The target is Jumonji domain containing 8, from Neognathae, possibly a single domain of the protein.

Target sequence: MEQLNGAVAFGIAGSGSGVPFHWHGPGYSEVIFGRKRWFLYPPDKTPHFHPNETTLAWLHHTYPALPLAERPLECTLRPGEVLYFPDRWWHATLNLDTSVFISTFLG

Starting nanobody, numbered sequentially along the chain: QVQLVESGGGLVQAGDSLRLSCAASGRTSSIKFMGWFRQAPGKERERVASILISEDKTDYADSVKGRFTISRDNAKRTLYLQMNTLKPEDTAVYYCAALDSSQNLYWGQGTQVTVSS

Backbone model:
Amino acid sequence: MEQLNGAVAFGIAGSGSGVPFHWHGPGYSEVIFGRKRWFLYPPDKTPHFHPNETTLAWLHHTYPALPLAERPLECTLRPGEVLYFPDRWWHATLNLDTSVFISTFLG
Amino acid sequence: QVQLVESGGGLVQAGDSLRLSCAASGRTSSIKFMGWFRQAPGKERERVASILISEDKTDYADSVKGRFTISRDNAKRTLYLQMNTLKPEDTAVYYCAALDSSQNLYWGQGTQVTVSS
Repeated sequence: MEQLNGAVAFGIAGSGSGVPFHWHGPGYSEVIFGRKRWFLYPPDKTPHFHPNETTLAWLHHTYPALPLAERPLECTLRPGEVLYFPDRWWHATLNLDTSVFISTFLG
Repeated sequence: QVQLVESGGGLVQAGDSLRLSCAASGRTSSIKFMGWFRQAPGKERERVASILISEDKTDYADSVKGRFTISRDNAKRTLYLQMNTLKPEDTAVYYCAALDSSQNLYWGQGTQVTVSS
């Protein structure tokens, strides 16, 4: 288990990697190096995804076929940019470069 | 398992240069990322400059681009920050950080940089 400095976690992950859709309590995420693309849905809009599918595979196979009403909110974080993810919001991530990031979990 | 020791801080005048050093010791072969962060009184710690060692890539905060240069001497296991054209706004405690392949984060003790007008 990784030692956290309070509710803080650091990570490094390669280009093309990411975390598939999931949800948890609220927090902030910051990119320190690289670029990270985020896909988000509010708690009442369950994303269409397969649980064992990588975010990259989802982006290539599922995302293009989504109806406009089922498309996620999106942003790409660059170094120094911070994303707040509210409580129980669905999110998935895709690293566009090898990325170093810090996440702070509020509860 | 990894120790980081910063040096080179001090009191200087605006426009001066300083070079910070961060000596790494212990099991340093697995370090993938190193960087300089700073924290001014009453402010959150902020990124200054970093190097992704495996890809030999560097990144800088906008506020220091063109003035600061990060570099590494692999043989000496030392990270450097050359700080030119220093401004009072650069006053802070500067910290060295390293991240290893198991995602363990290591911090140095910090070195004070004070830039007077």

All structures and binding outcomes here are computed predictions, and none comes from an experiment.

Problem: The binder's Leu52, in CDR2, rests against the target's Phe33 and Thr98. What happens on swapping Leu52 to Asn?

Solution: The variant is predicted to bind worse than the starting design. It cannot be placed reliably on the target, so its contacts are unknown. A polar amide is probably a poor substitute for leucine beside an aromatic ring.

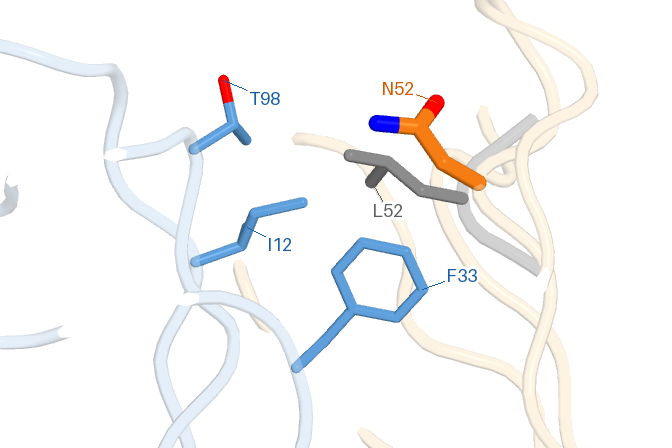
Leu52 to Asn, overlaid on the earlier pose near target Ile12, Phe33 and Thr98, with the old side chain gray, the new one orange and target residues blue. The close-ups each come from a single predicted structure, whose polar contacts are dashed; the text counts only contacts that most of the models share.

Problem: The binder's Leu99, in CDR3, touches target Ile12. How does Leu99 to Trp fare together with Leu52 to Tyr, beside target Phe33 and Thr98?

Solution: The modelled interface deteriorates sharply, and no dependable pose emerges. Both swaps add bulky rings, so crowding is plausible, though this variant cannot separate their effects.

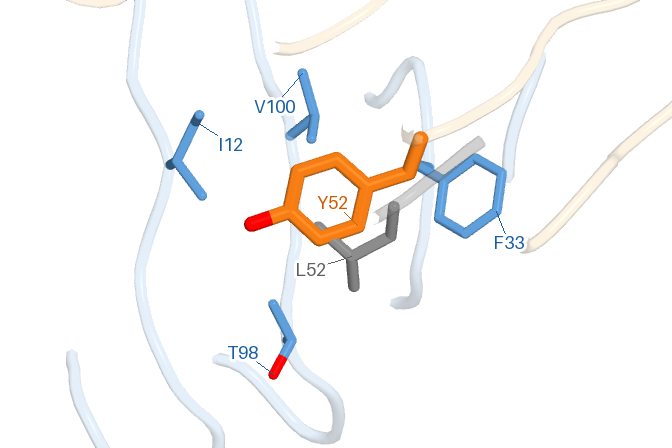
Leu52 to Tyr, with target Ile12, Phe33, Thr98 and Val100.

Problem: In the binder's CDR2, Ser50 grazes target Ile32 and Phe33, while Asp59 lies against that same Phe33. What follows from Ser50 to Glu with Asp59 to Trp?

Solution: The pair is expected to reduce affinity greatly, and the binding arrangement becomes uncertain. Glutamate may bring a charge too near nonpolar side chains, or tryptophan may lack room.

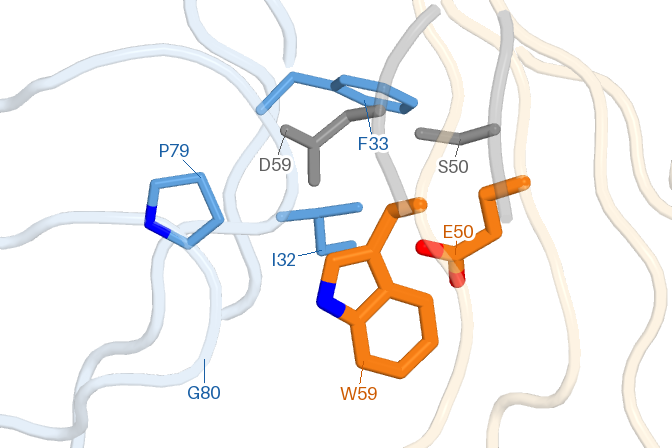
Ser50 to Glu and Asp59 to Trp, with target Ile32, Phe33, Pro79 and Gly80.

Problem: The binder has its own Phe33, in CDR1, nestled against target Ile32, Phe33 and Val100. What if it goes to Ser while Leu52, next to target Phe33 and Thr98, goes to Phe?

Solution: This variant is predicted to bind much worse and has no trustworthy pose. Serine probably leaves a hydrophobic patch uncovered, and the larger ring at 52 may add a misfit of its own.

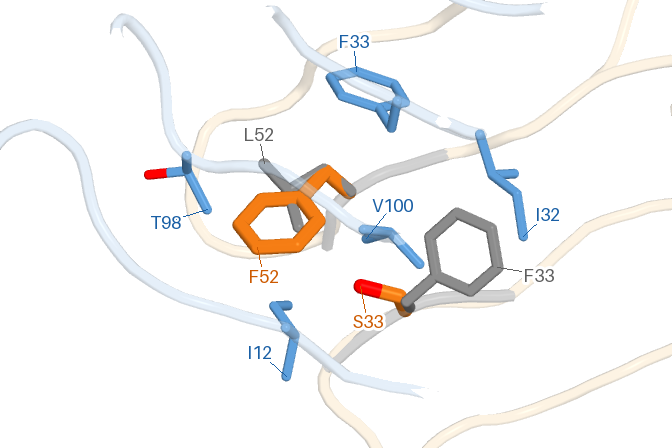
Phe33 to Ser and Leu52 to Phe, overlaid on the earlier pose near target Ile12, Ile32, Phe33, Thr98 and Val100.

Problem: The binder's Thr58, in CDR2, only brushes target Phe33. What does Thr58 to Val do?

Solution: Predicted binding is about the same, and the swap is not kept. Valine has a similar shape and makes the same faint contact, which suggests that the threonine hydroxyl contributes little.

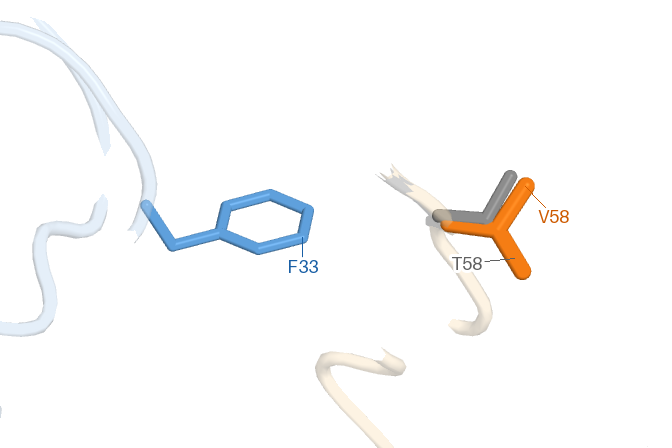
Thr58 to Val, with target Phe33.

Problem: How does the binder respond to Leu52 to Tyr alone, at the position touching target Phe33 and Thr98?

Solution: The modelled interface deteriorates severely, with no reliable placement. Tyrosine therefore does harm without Trp99. An aromatic neighbor does not guarantee useful stacking, and the space may simply be too tight for a rigid ring.

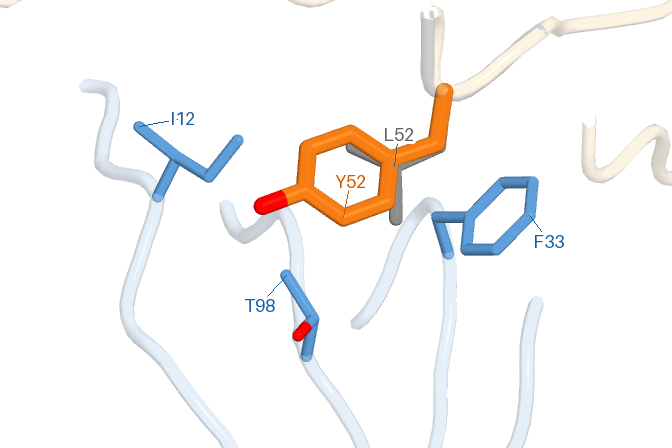
Leu52 to Tyr, overlaid on the earlier pose near target Ile12, Phe33 and Thr98.

Problem: The binder's Leu52 contacts target Phe33 and Thr98, and its Thr58 skims the same Phe33. What comes of Leu52 to Asn plus Thr58 to Met?

Solution: The variant is predicted to bind far worse, and its pose is unresolved. Asn52 alone cost less, so the long methionine may be an added burden in this combination.

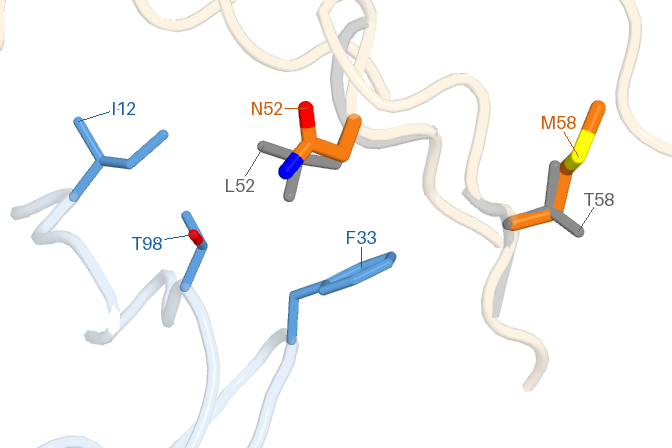
Leu52 to Asn and Thr58 to Met, overlaid on the earlier pose near target Ile12, Phe33 and Thr98.

Problem: The binder's Ile53, in CDR2, has no consistent contact with the target, while its Leu105, in CDR3, leans on target Phe10. What is the effect of Ile53 to Leu with Leu105 to Met?

Solution: These swaps are expected to enhance affinity greatly, and both are carried forward in the best design so far. Leu53 still makes no regular contact, and Met105 still meets Phe10. A flexible, sulfur-containing chain may fit the ring more closely, but this variant alone cannot assign the credit.

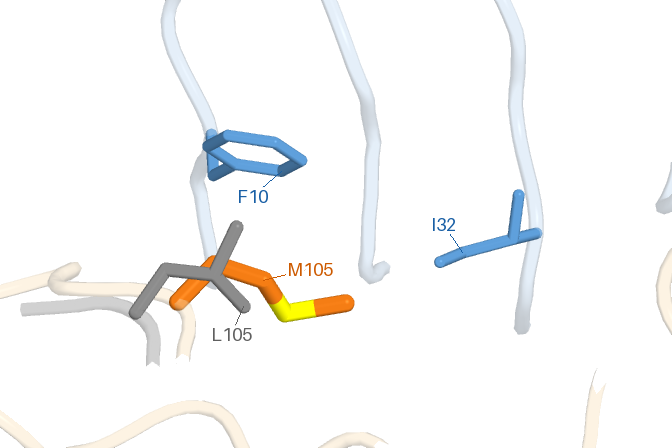
Leu105 to Met, with target Phe10 and Ile32.

Problem: The binder's Asn104, in CDR3, makes no lasting contact with the target. How does Asn104 to Gln compare with the best design so far?

Solution: The modelled interface improves, and Gln104 is carried forward. It has no lasting target contact either, so contacts do not explain the gain. An effect on the shape of the loop is one possibility.

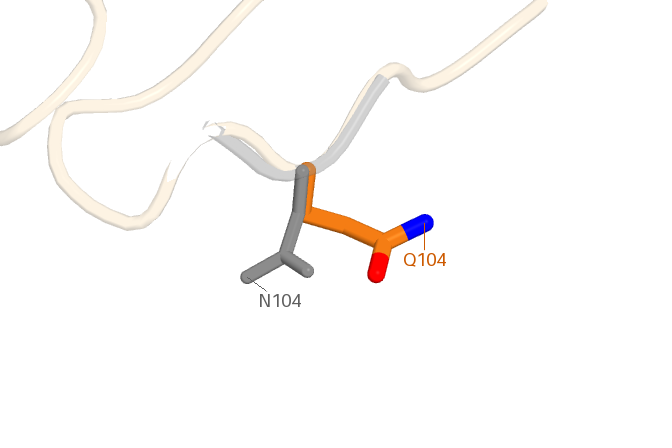
Asn104 to Gln, with no target residue close enough to be drawn.

Problem: In the binder's CDR2, Glu55 hydrogen-bonds to target Thr98, and Asp59 now touches target Phe33 and Pro79. What happens with Glu55 to Lys and Asp59 to Trp?

Solution: The variant is predicted to bind much worse, without a credible pose. Lysine reverses the charge and cannot accept a hydrogen bond as glutamate can. Trp59 has now appeared in two poor variants, which makes its bulk suspect, but each included another swap.

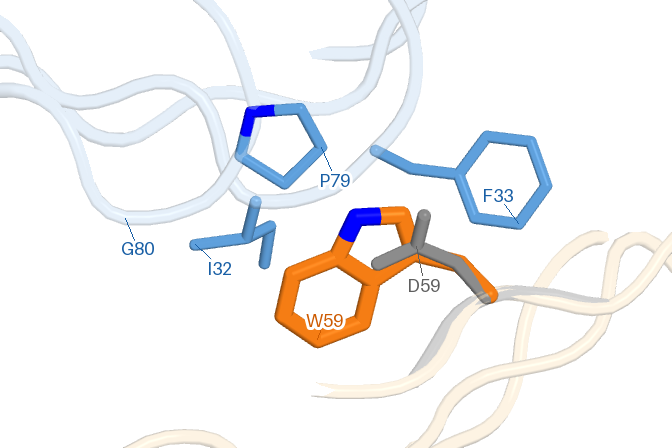
Asp59 to Trp, overlaid on the earlier pose near target Ile32, Phe33, Pro79 and Gly80.

Problem: What does Leu52 to Met do where the binder meets target Phe33 and Thr98?

Solution: It is expected to reduce affinity. Met52 keeps both contacts and also reaches target Ile12. Elsewhere, binder Leu99 gains target Val100, while binder Lys57, in CDR2, loses target Phe33. Leucine's compact, branched shape seems to fit better, even though methionine touches more of the target.

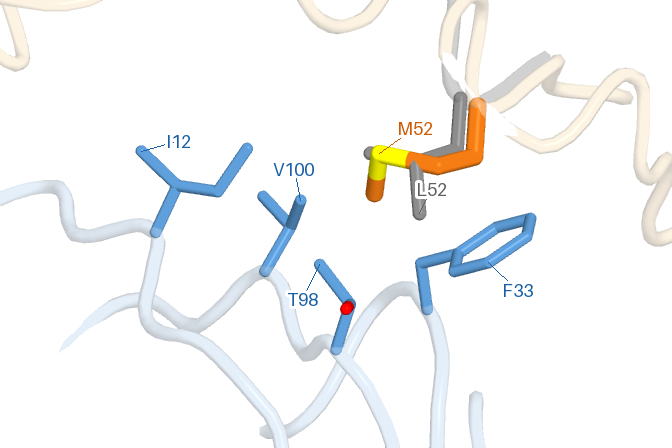
Leu52 to Met, with target Ile12, Phe33, Thr98 and Val100.

Problem: The binder's Phe33 covers target Ile32, Phe33 and Val100, and its Ser50 lightly touches the first two. What results from Phe33 to Val with Ser50 to Trp?

Solution: The modelled interface deteriorates badly, leaving the pose in doubt. One ring is removed and another added nearby, but hydrophobic bulk apparently cannot be moved around so freely. Either swap could be responsible.

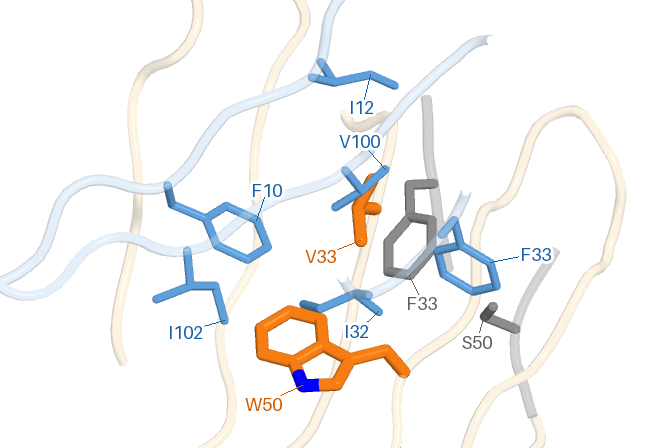
Phe33 to Val and Ser50 to Trp, with target Phe10, Ile12, Ile32, Phe33, Val100 and Ile102.

Problem: The binder's Gln103, in CDR3, lies against target Gly11 and hydrogen-bonds to the backbone of target Ile12. What does Gln103 to Glu change?

Solution: Expected affinity is essentially unchanged, so Gln103 stays in the best design so far. Glutamate preserves both interactions. The two side chains share a length and an oxygen able to accept a hydrogen bond, which may matter more here than charge.

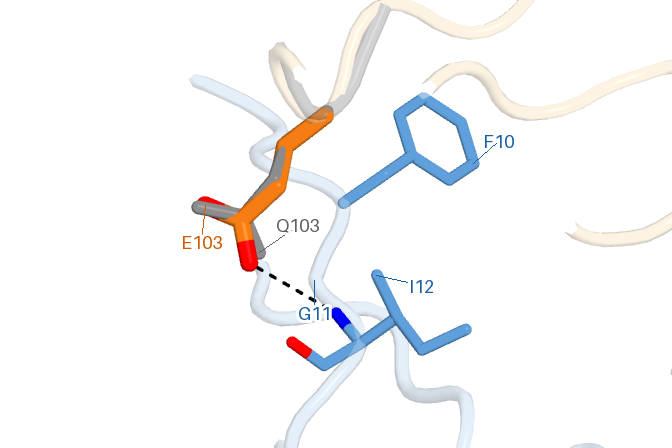
Gln103 to Glu, with target Phe10, Gly11 and Ile12.

Problem: The binder's Met105 sits against target Phe10. What happens on swapping Met105 to Leu, the starting residue?

Solution: The variant is predicted to bind far worse. Leu105 still touches Phe10, and binder Leu99 even picks up target Gly11. Since Leu53 remains in place, this isolates methionine as important to the earlier gain, probably through a closer fit to the ring.

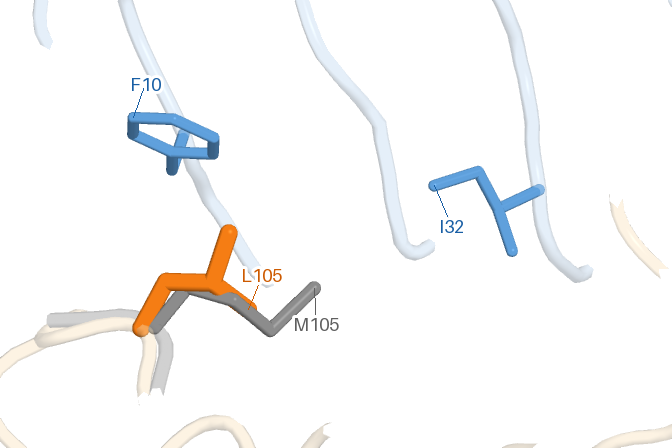
Met105 to Leu, with target Phe10 and Ile32.

Problem: How does the binder fare with Met105 to Val at the same contact with target Phe10?

Solution: A large reduction in affinity is expected. Val105 keeps the contact, binder Phe33 and Leu99 also reach Phe10, and Leu99 adds target Gly11. These additions do not make up the loss. Like leucine, valine is branched and shorter than methionine, so it may lie less well along the ring.

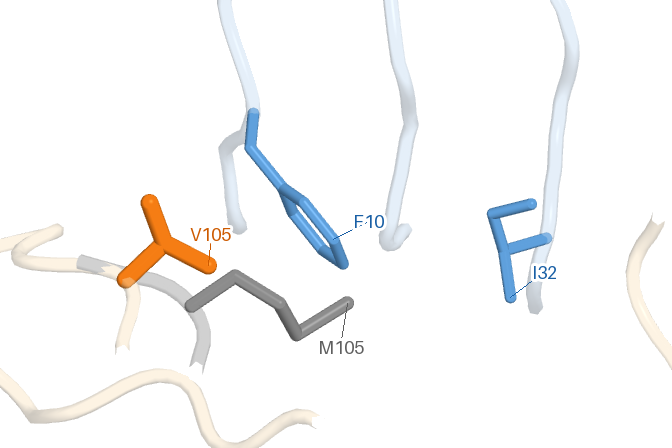
Met105 to Val, with target Phe10 and Ile32.

Problem: What follows when the binder's Leu52, against target Phe33 and Thr98, is swapped to Lys?

Solution: The modelled interface deteriorates greatly, and the binder's position becomes unclear. Lysine probably brings a charge into a sheltered spot, and it lacks leucine's compact shape. Taken with Asn, Tyr and Met, this suggests that the site selects for both shape and nonpolar character.

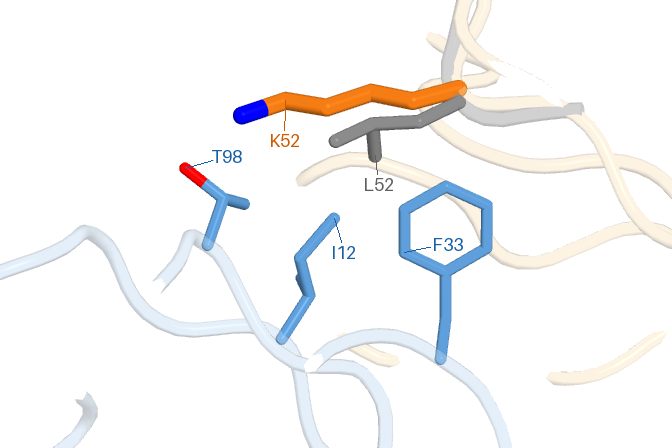
Leu52 to Lys, overlaid on the earlier pose near target Ile12, Phe33 and Thr98.

Problem: The binder's Glu55 forms a hydrogen bond with target Thr98, and its Thr58 grazes target Phe33. What is the result of Glu55 to Asp with Thr58 to Ser?

Solution: This variant is predicted to bind worse. Ser58 retains the slight touch, but Asp55 no longer holds any steady contact. Aspartate is one carbon shorter and probably falls short of Thr98, although a cost from serine cannot be excluded.

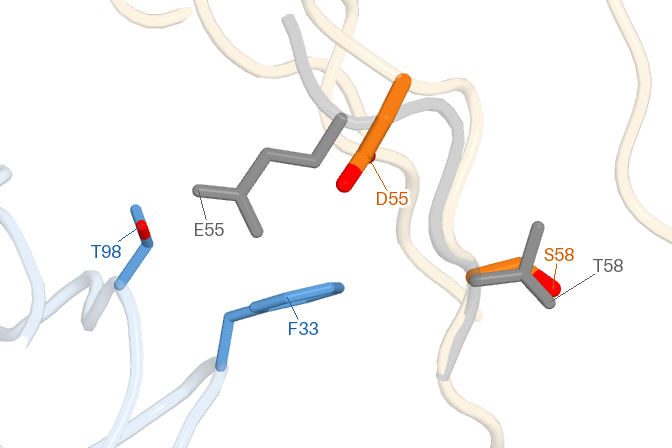
Glu55 to Asp and Thr58 to Ser, with target Phe33 and Thr98.

Problem: The binder's Gln103 meets target Gly11 and bonds to the Ile12 backbone, while its Met105 rests on target Phe10. What do Gln103 to Val and Met105 to Glu do together?

Solution: They are expected to reduce affinity sharply. Val103 touches Phe10 and Gly11, but the backbone hydrogen bond is gone. Glu105 stays against Phe10, which binder Leu99 now reaches too. The lost bond and a negative charge beside the ring are both plausible causes.

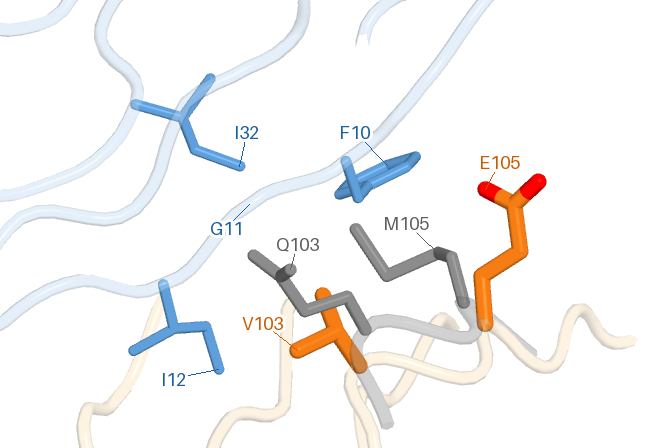
Gln103 to Val and Met105 to Glu, with target Phe10, Gly11, Ile12 and Ile32.

Problem: The binder's Ser54, in CDR2, has no stable target contact, and its Gln103 engages target Gly11 and the Ile12 backbone. What comes of Ser54 to Asp with Gln103 to Glu?

Solution: The variant is predicted to bind better, and both swaps are kept. Glu103 maintains the same interactions, Asp54 makes no stable contact, and binder Glu55 now presses against target Thr98 as well as bonding to it. Glu103 alone made little difference, which points to Asp54 or the combination, perhaps through a shift in CDR2.

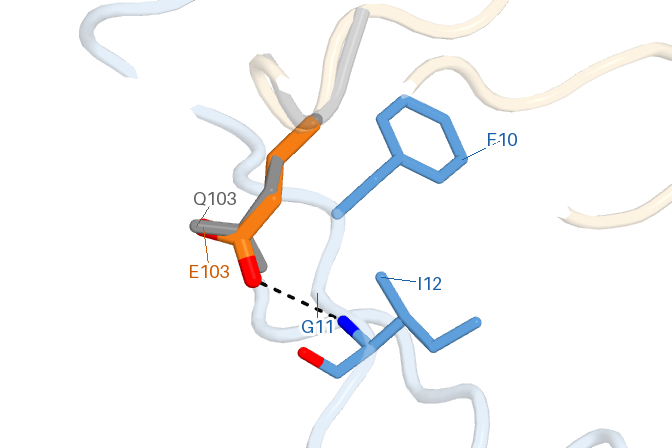
Gln103 to Glu, with target Phe10, Gly11 and Ile12.

This last variant is the best overall. It carries Ile53 to Leu, Ser54 to Asp, Gln103 to Glu, Asn104 to Gln and Leu105 to Met, and it is predicted to bind far better than the starting nanobody, with a confidently modelled interface.

Final sequence: QVQLVESGGGLVQAGDSLRLSCAASGRTSSIKFMGWFRQAPGKERERVASILLDEDKTDYADSVKGRFTISRDNAKRTLYLQMNTLKPEDTAVYYCAALDSSEQMYWGQGTQVTVSS

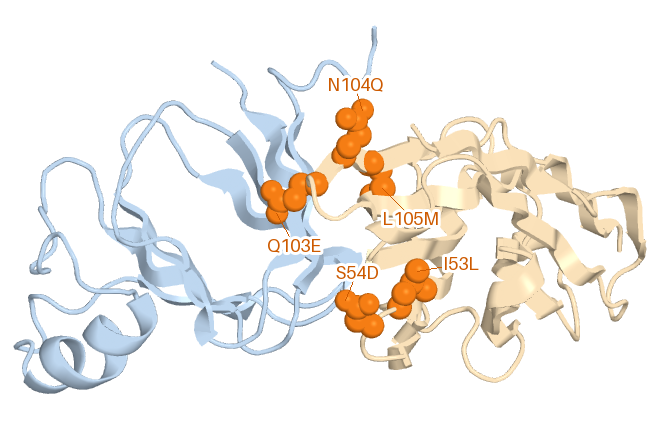
The whole final complex, with the target pale blue, the binder pale orange and the side chains that differ from the start as orange spheres.

The predictions favor a binder that closely covers the target's hydrophobic strand residues Phe10, Ile12, Ile32, Phe33 and Val100. On the binder, that means a flexible methionine at 105 against Phe10, leucine at 99 against Ile12, a compact leucine at 52 against Phe33 and Thr98, and phenylalanine at 33 across Ile32, Phe33 and Val100. Positions 33 and 99 were changed only in pairs, so their requirements are less certain. Binder Lys57 and Asp59 flank target Phe33, while framework residues Phe37 and Arg47 meet target Ile32.

Polar groups with enough reach complete the modelled interface: binder Glu55 bonds to target Thr98, Glu or Gln at 103 to the backbone of target Ile12, and Arg47 to the backbone of target Pro79. The favored design also has Gln104 and Asp54, although neither steadily touches the target.

The predictions argue against polar, charged, aromatic or longer side chains at binder position 52, and against branched ones at 105. More tentatively, they disfavor shrinking the binder's Phe33, adding bulk at 50 or 59, and giving up the hydrogen bonds at 55 and 103. Throughout, the fit of a side chain appears to matter more than how many target residues it touches.